Interviewer: The target is a DinB family protein from Robertkochia, with this sequence: MRTSLLSLLLFIMLSMNSFAQETILQDAFLEKWQHSAQYLLELAARIPDDSLNYRPTERQMSVQEQLLHIRANMLWLGNTYFNPEGMEVPDSKSVPANKAELLDMLEESFTVVNTLVAQANTAALAEKVEFFAGPKTRLQIMNLLQDHVTHHRGQLIVYLNLMNIEPPRYSGW

The starting minibinder is: MSDSDLTEFEKQQKKQLKHYKKELKKLYKKLKKGEVSQDHVDNVIDNGPEMFQGVDDDDDETAEDLIEKLR

Backbone model:
């Protein structure tokens, strides 16, 4: 069978367009995810070491508890729903010795989740999986990864203001 | 409050609470068999109560009772 050069070029162009559409959801997530990491790390860097135990009220998590909760949640969701190859992930319950280690652990967790989500294809995102609140698609869980970081970051911005520390400029795009 | 008085949203919340309780029972069995990690169980426990705050749990065995078994 002799395929014309025009037919081959059309096939290549159609294949390239199809591939780009397959990753649009993951690409959008990962761009925002990288900005979320920078935003949270900049926010956390502004909190003095001796203020990691600050909490607005006794019923609320401290600064350090908030940051560790954000980390534990993303490692749990990433490892449970985006790790079919069984890549080794950091222990979600690790306790840092100091603020510098806390920030390193946070940055590491964002990088791990970035790697895990980047490996998911579009068919995997559409698949419903067991979730504690009922079946969800991996796409819905990917949205939860972003939402959870945003939710707790918003609380921490209020914490900074209560401590008279200027929060970083909004960069959640 | 009877089911006939509930909004559609409240009915969905009760259905989700039932599903959560079923998952807790499954996790209890799997944890005893070594088929899931305590870390996974802990995250399910830690995320569940906030989701169902204010939802009536009329059963004799509540979500709180099941969570206590898993801790």
């Amino acid at each position: 069978m002799r395929t014309s050069l025009l037919s081959l070029l059309l096939f290549i162009m159609l294949s390239m367009n199809s591939f780009a559409q397959e990753t649009i959801l993951q690409d959008a997530f990962l761009e925002k995810w990288q900005h979320s990491a920078q935003y949270l790390l900049e926010l956390a860097a502004r909190i003095p070491d001796d203020s990691l135990n600050y909490r607005p009220t006794e019923r609320q998590m401290s600064v350090q508890e908030q940051l560790l909760h954000i980390r534990a949640n993303m490692l749990w969701l990433g490892n449970t729903y985006f790790n079919p190859e069984g890549m080794e992930v950091p222990d979600s319950k690790s306790v840092p010795a100091n603020k510098a280690e806390l920030l390193d652990m946070l940055e590491e967790s964002f990088t791990v989740v970035n790697t895990l989500v980047a490996q998911a294809n579009t068919a995997a995102l559409a698949e419903k999986v067991e979730f504690f609140a009922g079946p969800k698609t991996r796409l819905q869980i990917m949205n939860l990864l972003q939402d959870h970081v945003t939710h707790h970051r918003g609380q921490l911005i209020v914490y900074l203001n209560l401590m008279n520390i200027e929060p970083p400029r909004y960069s959640g795009w | 409050m009877s089911d006939s008085d509930l909004t559609e949203f409240e009915k969905q919340q009760k259905k989700q609470l039932k599903h959560y309780k079923k998952e807790l029972k499954k996790l209890y069995k799997k944890l005893k068999k070594g088929e899931v990690s305590q870390d996974h169980v802990d995250n399910v426990i830690d995320n569940g109560p906030e989701m169902f705050q204010g939802v009536d749990d009329d059963d004799d065995e509540t979500a709180e009772d099941l969570i206590e078994k898993l801790r």

All structures and binding outcomes here are computed, not measured.

The first candidate makes Gln16Met, Asp39Leu and Asn43Leu in the binder. Gln16, on helix 1, grazes target Ala133. On helix 2, Asp39 lies near the like-charged target Asp91, and Asn43 rests against target Trp76. What happens?

Designer: It ranks lower than the start, with no reliable placement on the target. Losing polar groups may cost more than relieving the repulsion gains, but the three effects can't be separated.

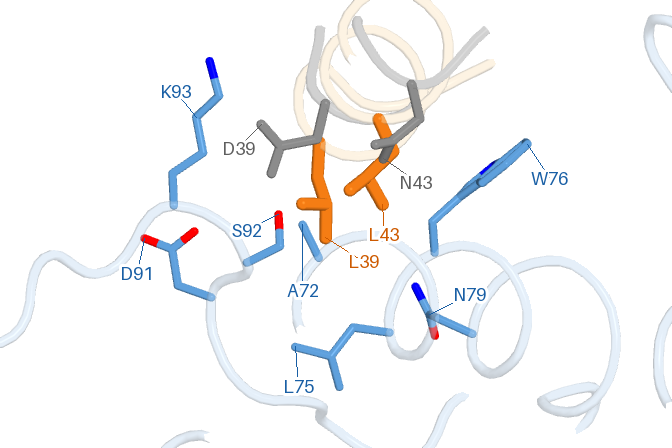
Asn43Leu and Asp39Leu, with old side chains in gray and new in orange, near target Trp76, Asp91, Ser92 and Lys93 in blue. The close-ups each come from a single predicted structure, whose polar contacts are dashed; the discussion ignores those that don't recur across predictions.

Interviewer: What about Tyr20Lys, Asp46Glu and Met51Ala? Tyr20 on helix 1 and Met51 on helix 2 touch target Phe132, and Asp46 forms a salt bridge with target Lys93.

Designer: The predicted effect is negative, and the complex is uncertain. Removing an aromatic ring and a long nonpolar side chain plausibly leaves target Phe132 poorly covered.

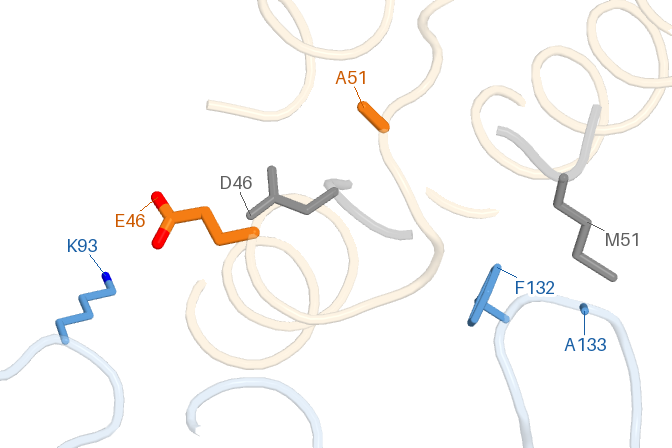
Asp46Glu and Met51Ala, with target Lys93, Phe132 and Ala133.

Interviewer: And His19Tyr with Met51Trp? His19, on helix 1, lies against target Ala133 and Gly134, and Met51 against target Phe132.

Designer: The ranking is essentially unchanged, so the start remains the current lead. Tyr19 also reaches target Pro135, and Trp51 adds target Phe131 and Leu144, yet the broader contact brings no clear gain.

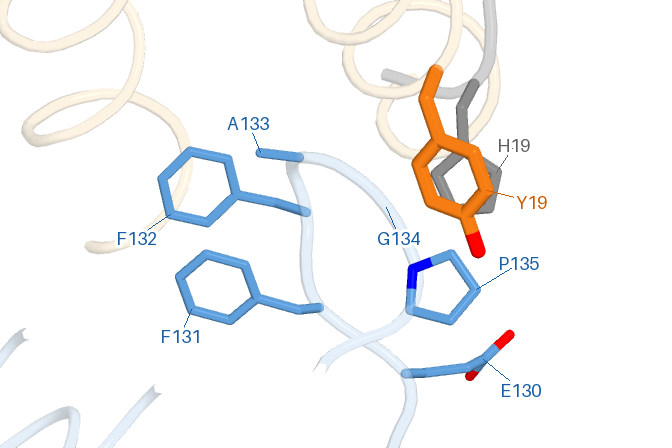
His19Tyr beside target residues Glu130 to Pro135.

Interviewer: Gln16Glu and Asn43Glu put acids where amides meet target Ala133 and Trp76. How does that fare?

Designer: The modelled interaction holds about level, and neither replacement is kept. Glu16 touches target Ala133 and pairs with target Lys136, while Glu43 stays against target Trp76. The new salt bridge may barely repay the cost of shedding water.

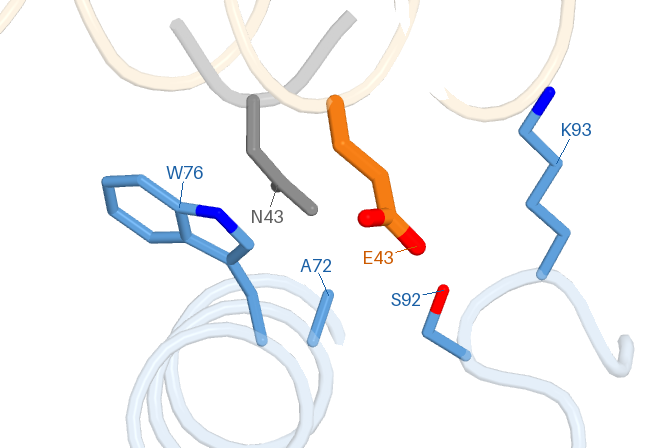
Asn43Glu, with target Ala72, Trp76, Ser92 and Lys93.

Interviewer: What of Tyr20His and Asp39Leu, changing the ring against target Phe132 and the acid near target Asp91?

Designer: That candidate ranks lower and lacks a dependable pose. Histidine may cover target Phe132 less well, or leucine may be a poor match for the polar loop around target Asp91.

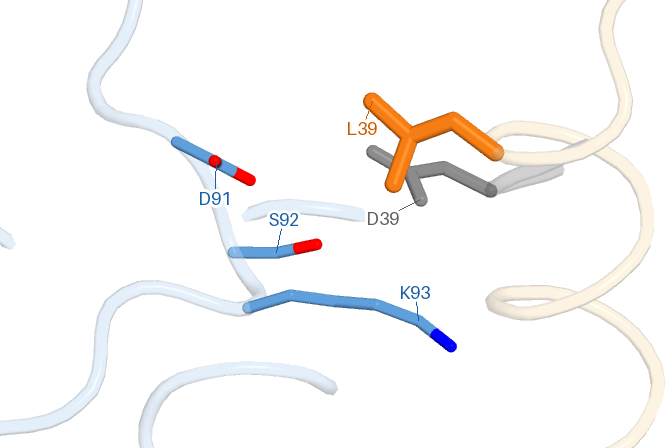
Asp39Leu near target Asp91, Ser92 and Lys93.

Interviewer: Next come His19Leu and Asn47Ser. His19 meets target Ala133 and Gly134, while Asn47, on helix 2, touches target Trp76 and Phe132. What is the result?

Designer: The modelled interaction gets weaker, with no trustworthy structure to inspect. Serine may be too short to span the two aromatic rings, though losing the histidine could also matter.

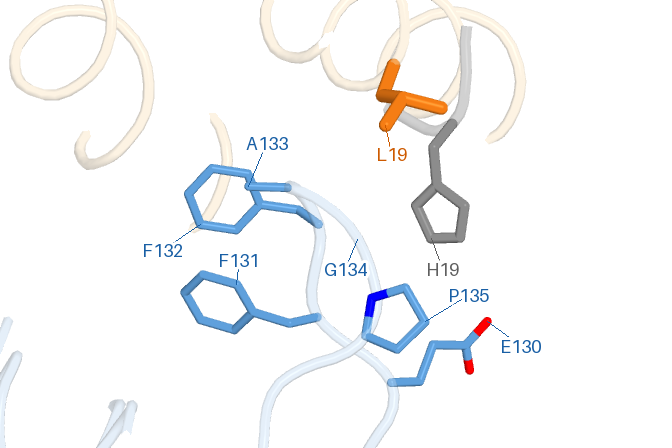
His19Leu, with target Ala133, Gly134 and Pro135.

Interviewer: Suppose His19Tyr is paired with Glu23Tyr. His19 has those same contacts, and Glu23, a turn along helix 1, touches target Phe132 close to the negative target Glu130.

Designer: This ranks higher and becomes the current lead. Tyr19 meets target Phe132, Gly134 and Pro135, and Tyr23 lies across target Glu130, Phe131 and Phe132. Binder Lys26 gains a salt bridge to target Glu130, and binder Asp39 and His40 hydrogen-bond to target Ser92 and Thr80, respectively. Since His19Tyr also appears in a neutral pair, trading a repelled acid for a ring at 23 is the likelier cause, though it isn't isolated.

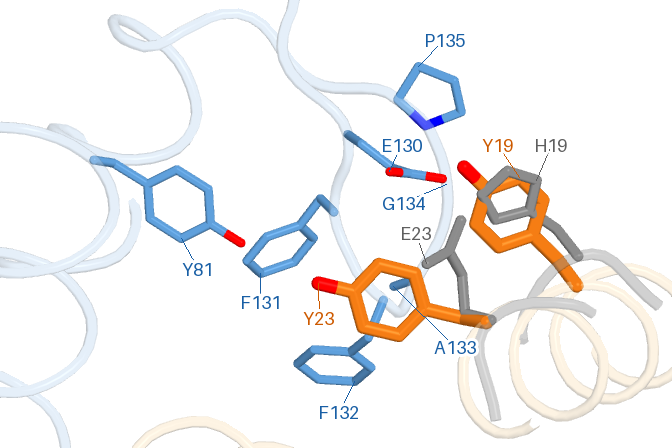
His19Tyr and Glu23Tyr along target residues Glu130 to Pro135.

Interviewer: From that lead, what do Tyr23Met and Gly48Ala do? Tyr23 covers target Glu130 to Phe132, and Gly48, on helix 2, only brushes target Phe132.

Designer: Their predicted effect is negative, and the binder's placement becomes doubtful. Methionine lacks tyrosine's flat face, and an added methyl at 48 might crowd its neighbours.

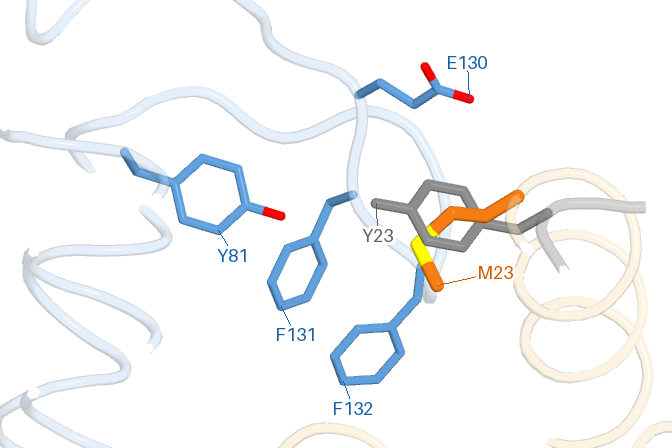
Tyr23Met, with target Tyr81, Glu130, Phe131 and Phe132.

Interviewer: How about Asp46Glu and Met51Trp? Asp46 pairs with target Lys93, and Met51 now touches target Phe132 and Ala133.

Designer: There is little change in rank, so the current lead stands. Glu46 keeps the salt bridge, binder Asp42 gains one to the same lysine, and Trp51 meets target Phe131, Phe132 and Leu144. The contacts don't explain the lack of benefit.

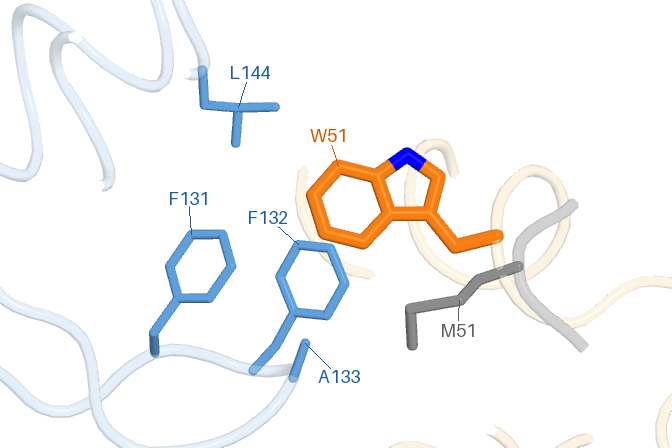
Met51Trp, with target Phe131, Phe132, Ala133 and Leu144.

Interviewer: And Gln16Glu, Asp39Asn and Met51Trp together? Gln16 skims target Ala133, Asp39 hydrogen-bonds to target Ser92 near target Asp91, and Met51 touches target Phe132 and Ala133.

Designer: The modelled interaction gets stronger, and all three enter the current lead. Glu16 rests on target Ala133, Asn39 lightly touches the target's Asp91 to Lys93 loop, and Trp51 meets target Trp76 and Phe132. Binder Tyr20 gains a backbone-to-backbone hydrogen bond with target Phe132, binder Val44 switches from that residue to target Trp76, and binder His40 loses its hydrogen bonds to target Trp76 and Thr80. Asparagine may help by removing repulsion while staying polar, unlike leucine, but the credit belongs to the set.

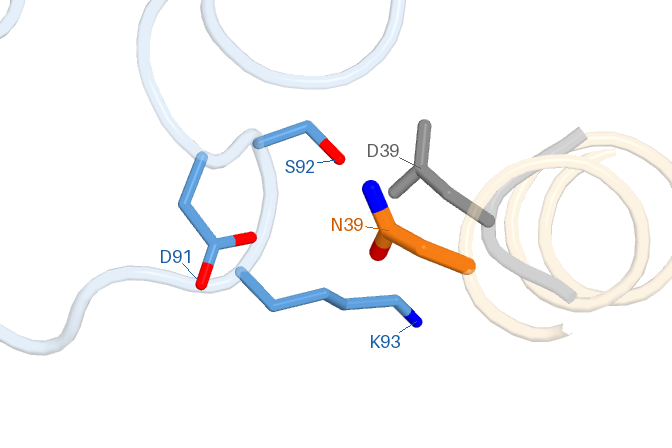
Asp39Asn beside target Asp91, Ser92 and Lys93.

Interviewer: Now consider Tyr19Trp, Tyr20Trp and Tyr23Arg. These tyrosines cover target Ala133 to Pro135, Phe132, and Glu130 to Phe132, respectively.

Designer: The candidate ranks lower, and the binder shifts. Trp19 keeps only target Ala133, Trp20 stays on target Phe132, and Arg23 makes only glancing contact. New links elsewhere, including binder Lys30 to target Glu130, apparently don't make up for the lost fit.

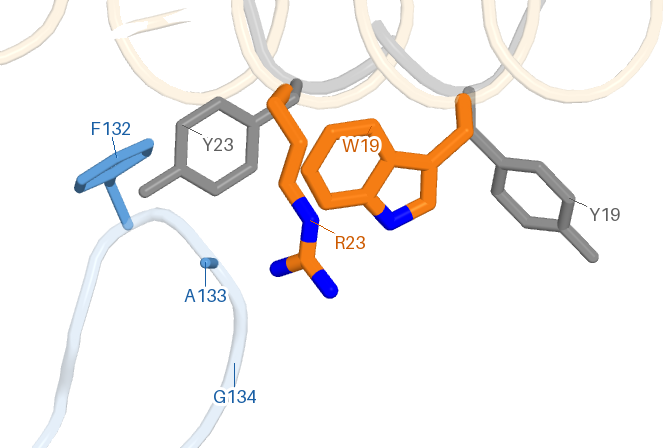
Tyr23Arg and Tyr19Trp near target Phe132, Ala133 and Gly134, with the old binder overlaid on the new pose.

Interviewer: What about Tyr19Lys, Tyr20Phe and Glu50Phe? The tyrosines line target Phe132 to Pro135, and Glu50, on helix 2, hydrogen-bonds to target His69 and His152.

Designer: The predicted effect is strongly negative, with no convincing complex. Phenylalanine at 50 cannot make those hydrogen bonds, and lysine at 19 offers no ring, so both may contribute.

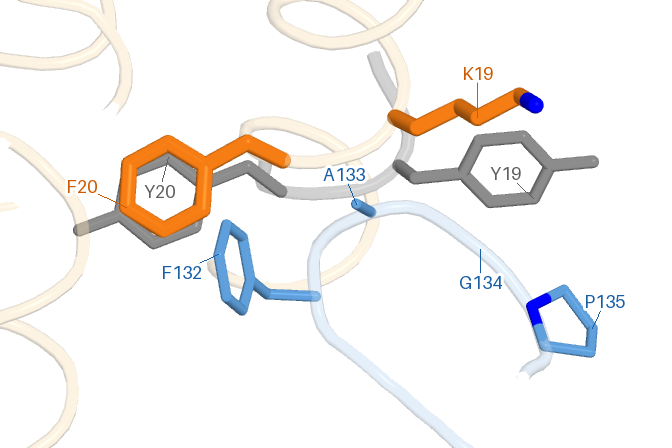
Tyr19Lys and Tyr20Phe, with target residues Phe132 to Pro135.

Interviewer: Then take Tyr23Leu, Asn43Tyr and Glu50Leu. Tyr23 covers target Glu130 to Phe132, Asn43 touches target Trp76 and hydrogen-bonds to target Ser92, and Glu50 engages those target histidines.

Designer: It ranks far lower, and its pose is unresolved. Possible causes are the missing ring at 23, extra bulk at 43 and lost hydrogen bonding at 50.

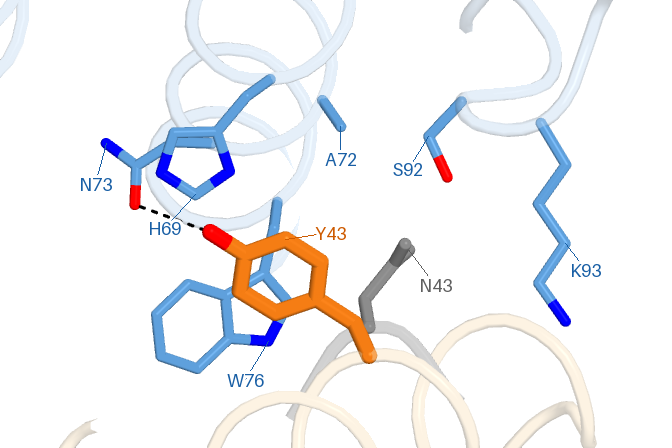
Asn43Tyr among target Asn73, Trp76, Ser92 and Lys93.

Interviewer: How do Tyr20Lys, Asp42Leu and Glu50Arg fare? Tyr20 holds target Phe132, Asp42 grazes target Lys93, and Glu50 bonds to target His69 and His152.

Designer: The modelled interaction gets weaker. Lys20 preserves both the backbone bond and the contact with target Phe132, and Leu42 still grazes target Lys93, but Arg50 finds no stable partner. That suggests the histidines prefer an acid, although binder Glu16 also loses its contact with target Ala133.

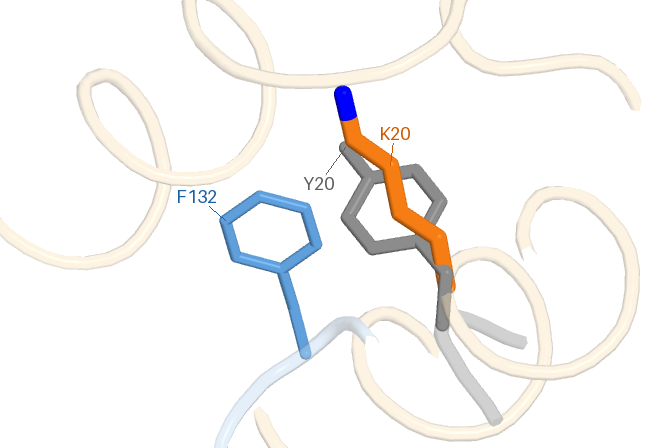
Tyr20Lys beside target Phe132.

Interviewer: And Glu16Arg with Tyr19Asn? Glu16 touches target Ala133, and Tyr19 spans target Ala133 to Pro135.

Designer: This one ranks lower. Arg16 hardly reaches target Ala133, and Asn19 retains only target Gly134, probably because a small amide cannot cover what a ring does.

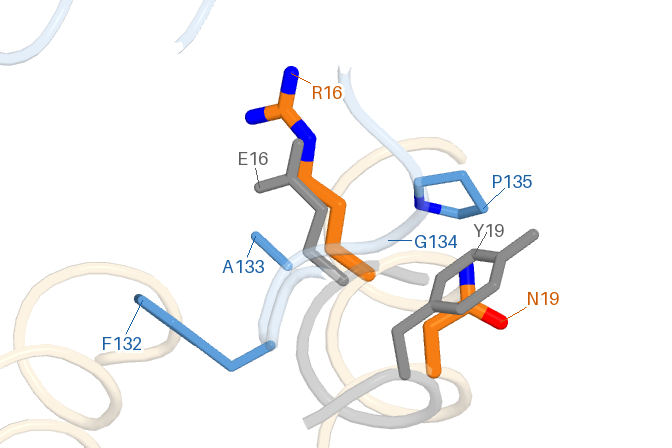
Tyr19Asn and Glu16Arg, with target residues Phe132 to Pro135.

Interviewer: What if Glu16Arg comes with Tyr23Leu, altering the contacts with target Ala133 and target Glu130 to Phe132?

Designer: The modelled interaction gets much weaker, and no pose is credible. Leucine may be a poor substitute for the flat ring, and arginine might be repelled by target Lys136.

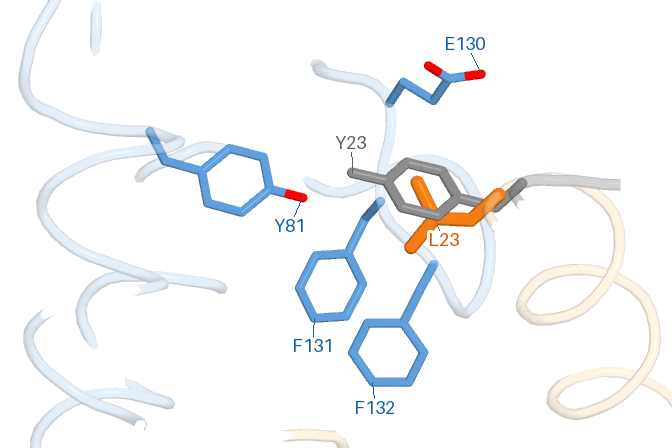
Tyr23Leu overlaid on the earlier design's pose, with target Tyr81, Glu130, Phe131 and Phe132.

Interviewer: What about Asp46Glu and Pro49Leu, both on helix 2? Asp46 pairs with target Lys93, while Pro49 has no consistent target contact.

Designer: The predicted effect is large and positive, making this the current lead. Glu46 keeps the salt bridge and also rests against target His69, hydrogen-bonding to it. Leu49 has no steady partner, but binder Asn43 gains a hydrogen bond to target Lys93, and binder Asn47 and Trp51 gain contacts with target Phe132 and Phe131, respectively. Asp46Glu brings no gain in its earlier combinations, so removing proline may let the helix settle and the longer acid reach further. Neither replacement is tested alone.

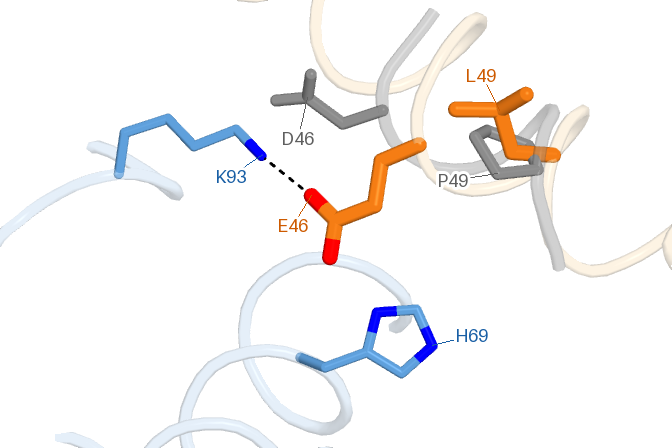
Asp46Glu and Pro49Leu, with target His69 and Lys93.

Interviewer: And Tyr23Met, His40Leu and Asn43Trp? Tyr23 covers target Glu130 to Phe132, and His40 brushes target Trp76 and Thr80. Asn43 touches target Trp76 and hydrogen-bonds to target Ser92 and Lys93.

Designer: That ranks far lower, without a reliable bound arrangement. Tryptophan probably cannot reproduce asparagine's compact hydrogen bonding, and the ring at 23 is lost again.

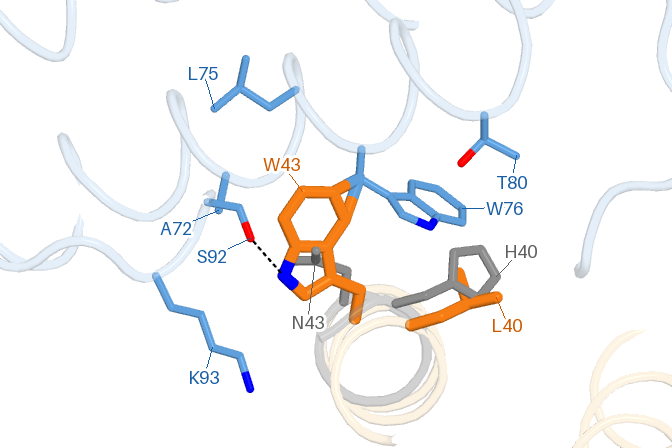
Asn43Trp and His40Leu, with target Trp76, Thr80, Ser92 and Lys93.

Interviewer: Which design is best overall?

Designer: The one carrying Gln16Glu, His19Tyr, Glu23Tyr, Asp39Asn, Asp46Glu, Pro49Leu and Met51Trp. It ranks far higher than the start, and its interface is predicted with confidence. Its sequence is: MSDSDLTEFEKQQKKELKYYKKYLKKLYKKLKKGEVSQNHVDNVIENGLEWFQGVDDDDDETAEDLIEKLR

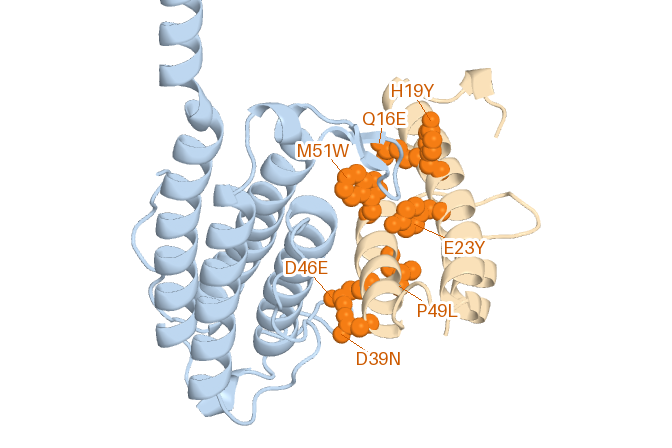
The whole final complex, with the target in pale blue, the binder in pale orange and side chains that differ from the start as orange spheres.

Interviewer: So what does this target want from a binder?

Designer: The predictions favor aromatic cover for target Glu130 to Pro135, centred on Phe132. Binder Tyr19, Tyr20 and Tyr23 supply it from helix 1, with Tyr20 adding a backbone hydrogen bond, and Trp51 and Phe52 supply it from helix 2. At the edges, binder Glu16 touches target Ala133 and binder Lys26 pairs with target Glu130.

Elsewhere on helix 2 they favor mostly polar side chains. Binder Asn39 and Asn43 hydrogen-bond to the target's Asp91 to Lys93 loop, and binder Asn47 to target Asn73, while binder Asn43, Val44 and Asn47 lie against target Trp76. Binder Glu46 links target His69 and Lys93, and binder Glu50 engages target His69, His148 and His152. Leucine is favored over proline at 49, at least alongside Glu46.

The predictions lean against non-aromatic residues at binder positions 19, 20 and 23, acids facing target Glu130 or Asp91, arginine at 16, and large nonpolar groups at 39, 43 or 50. Because every candidate combines replacements, each of these single-position preferences remains an inference.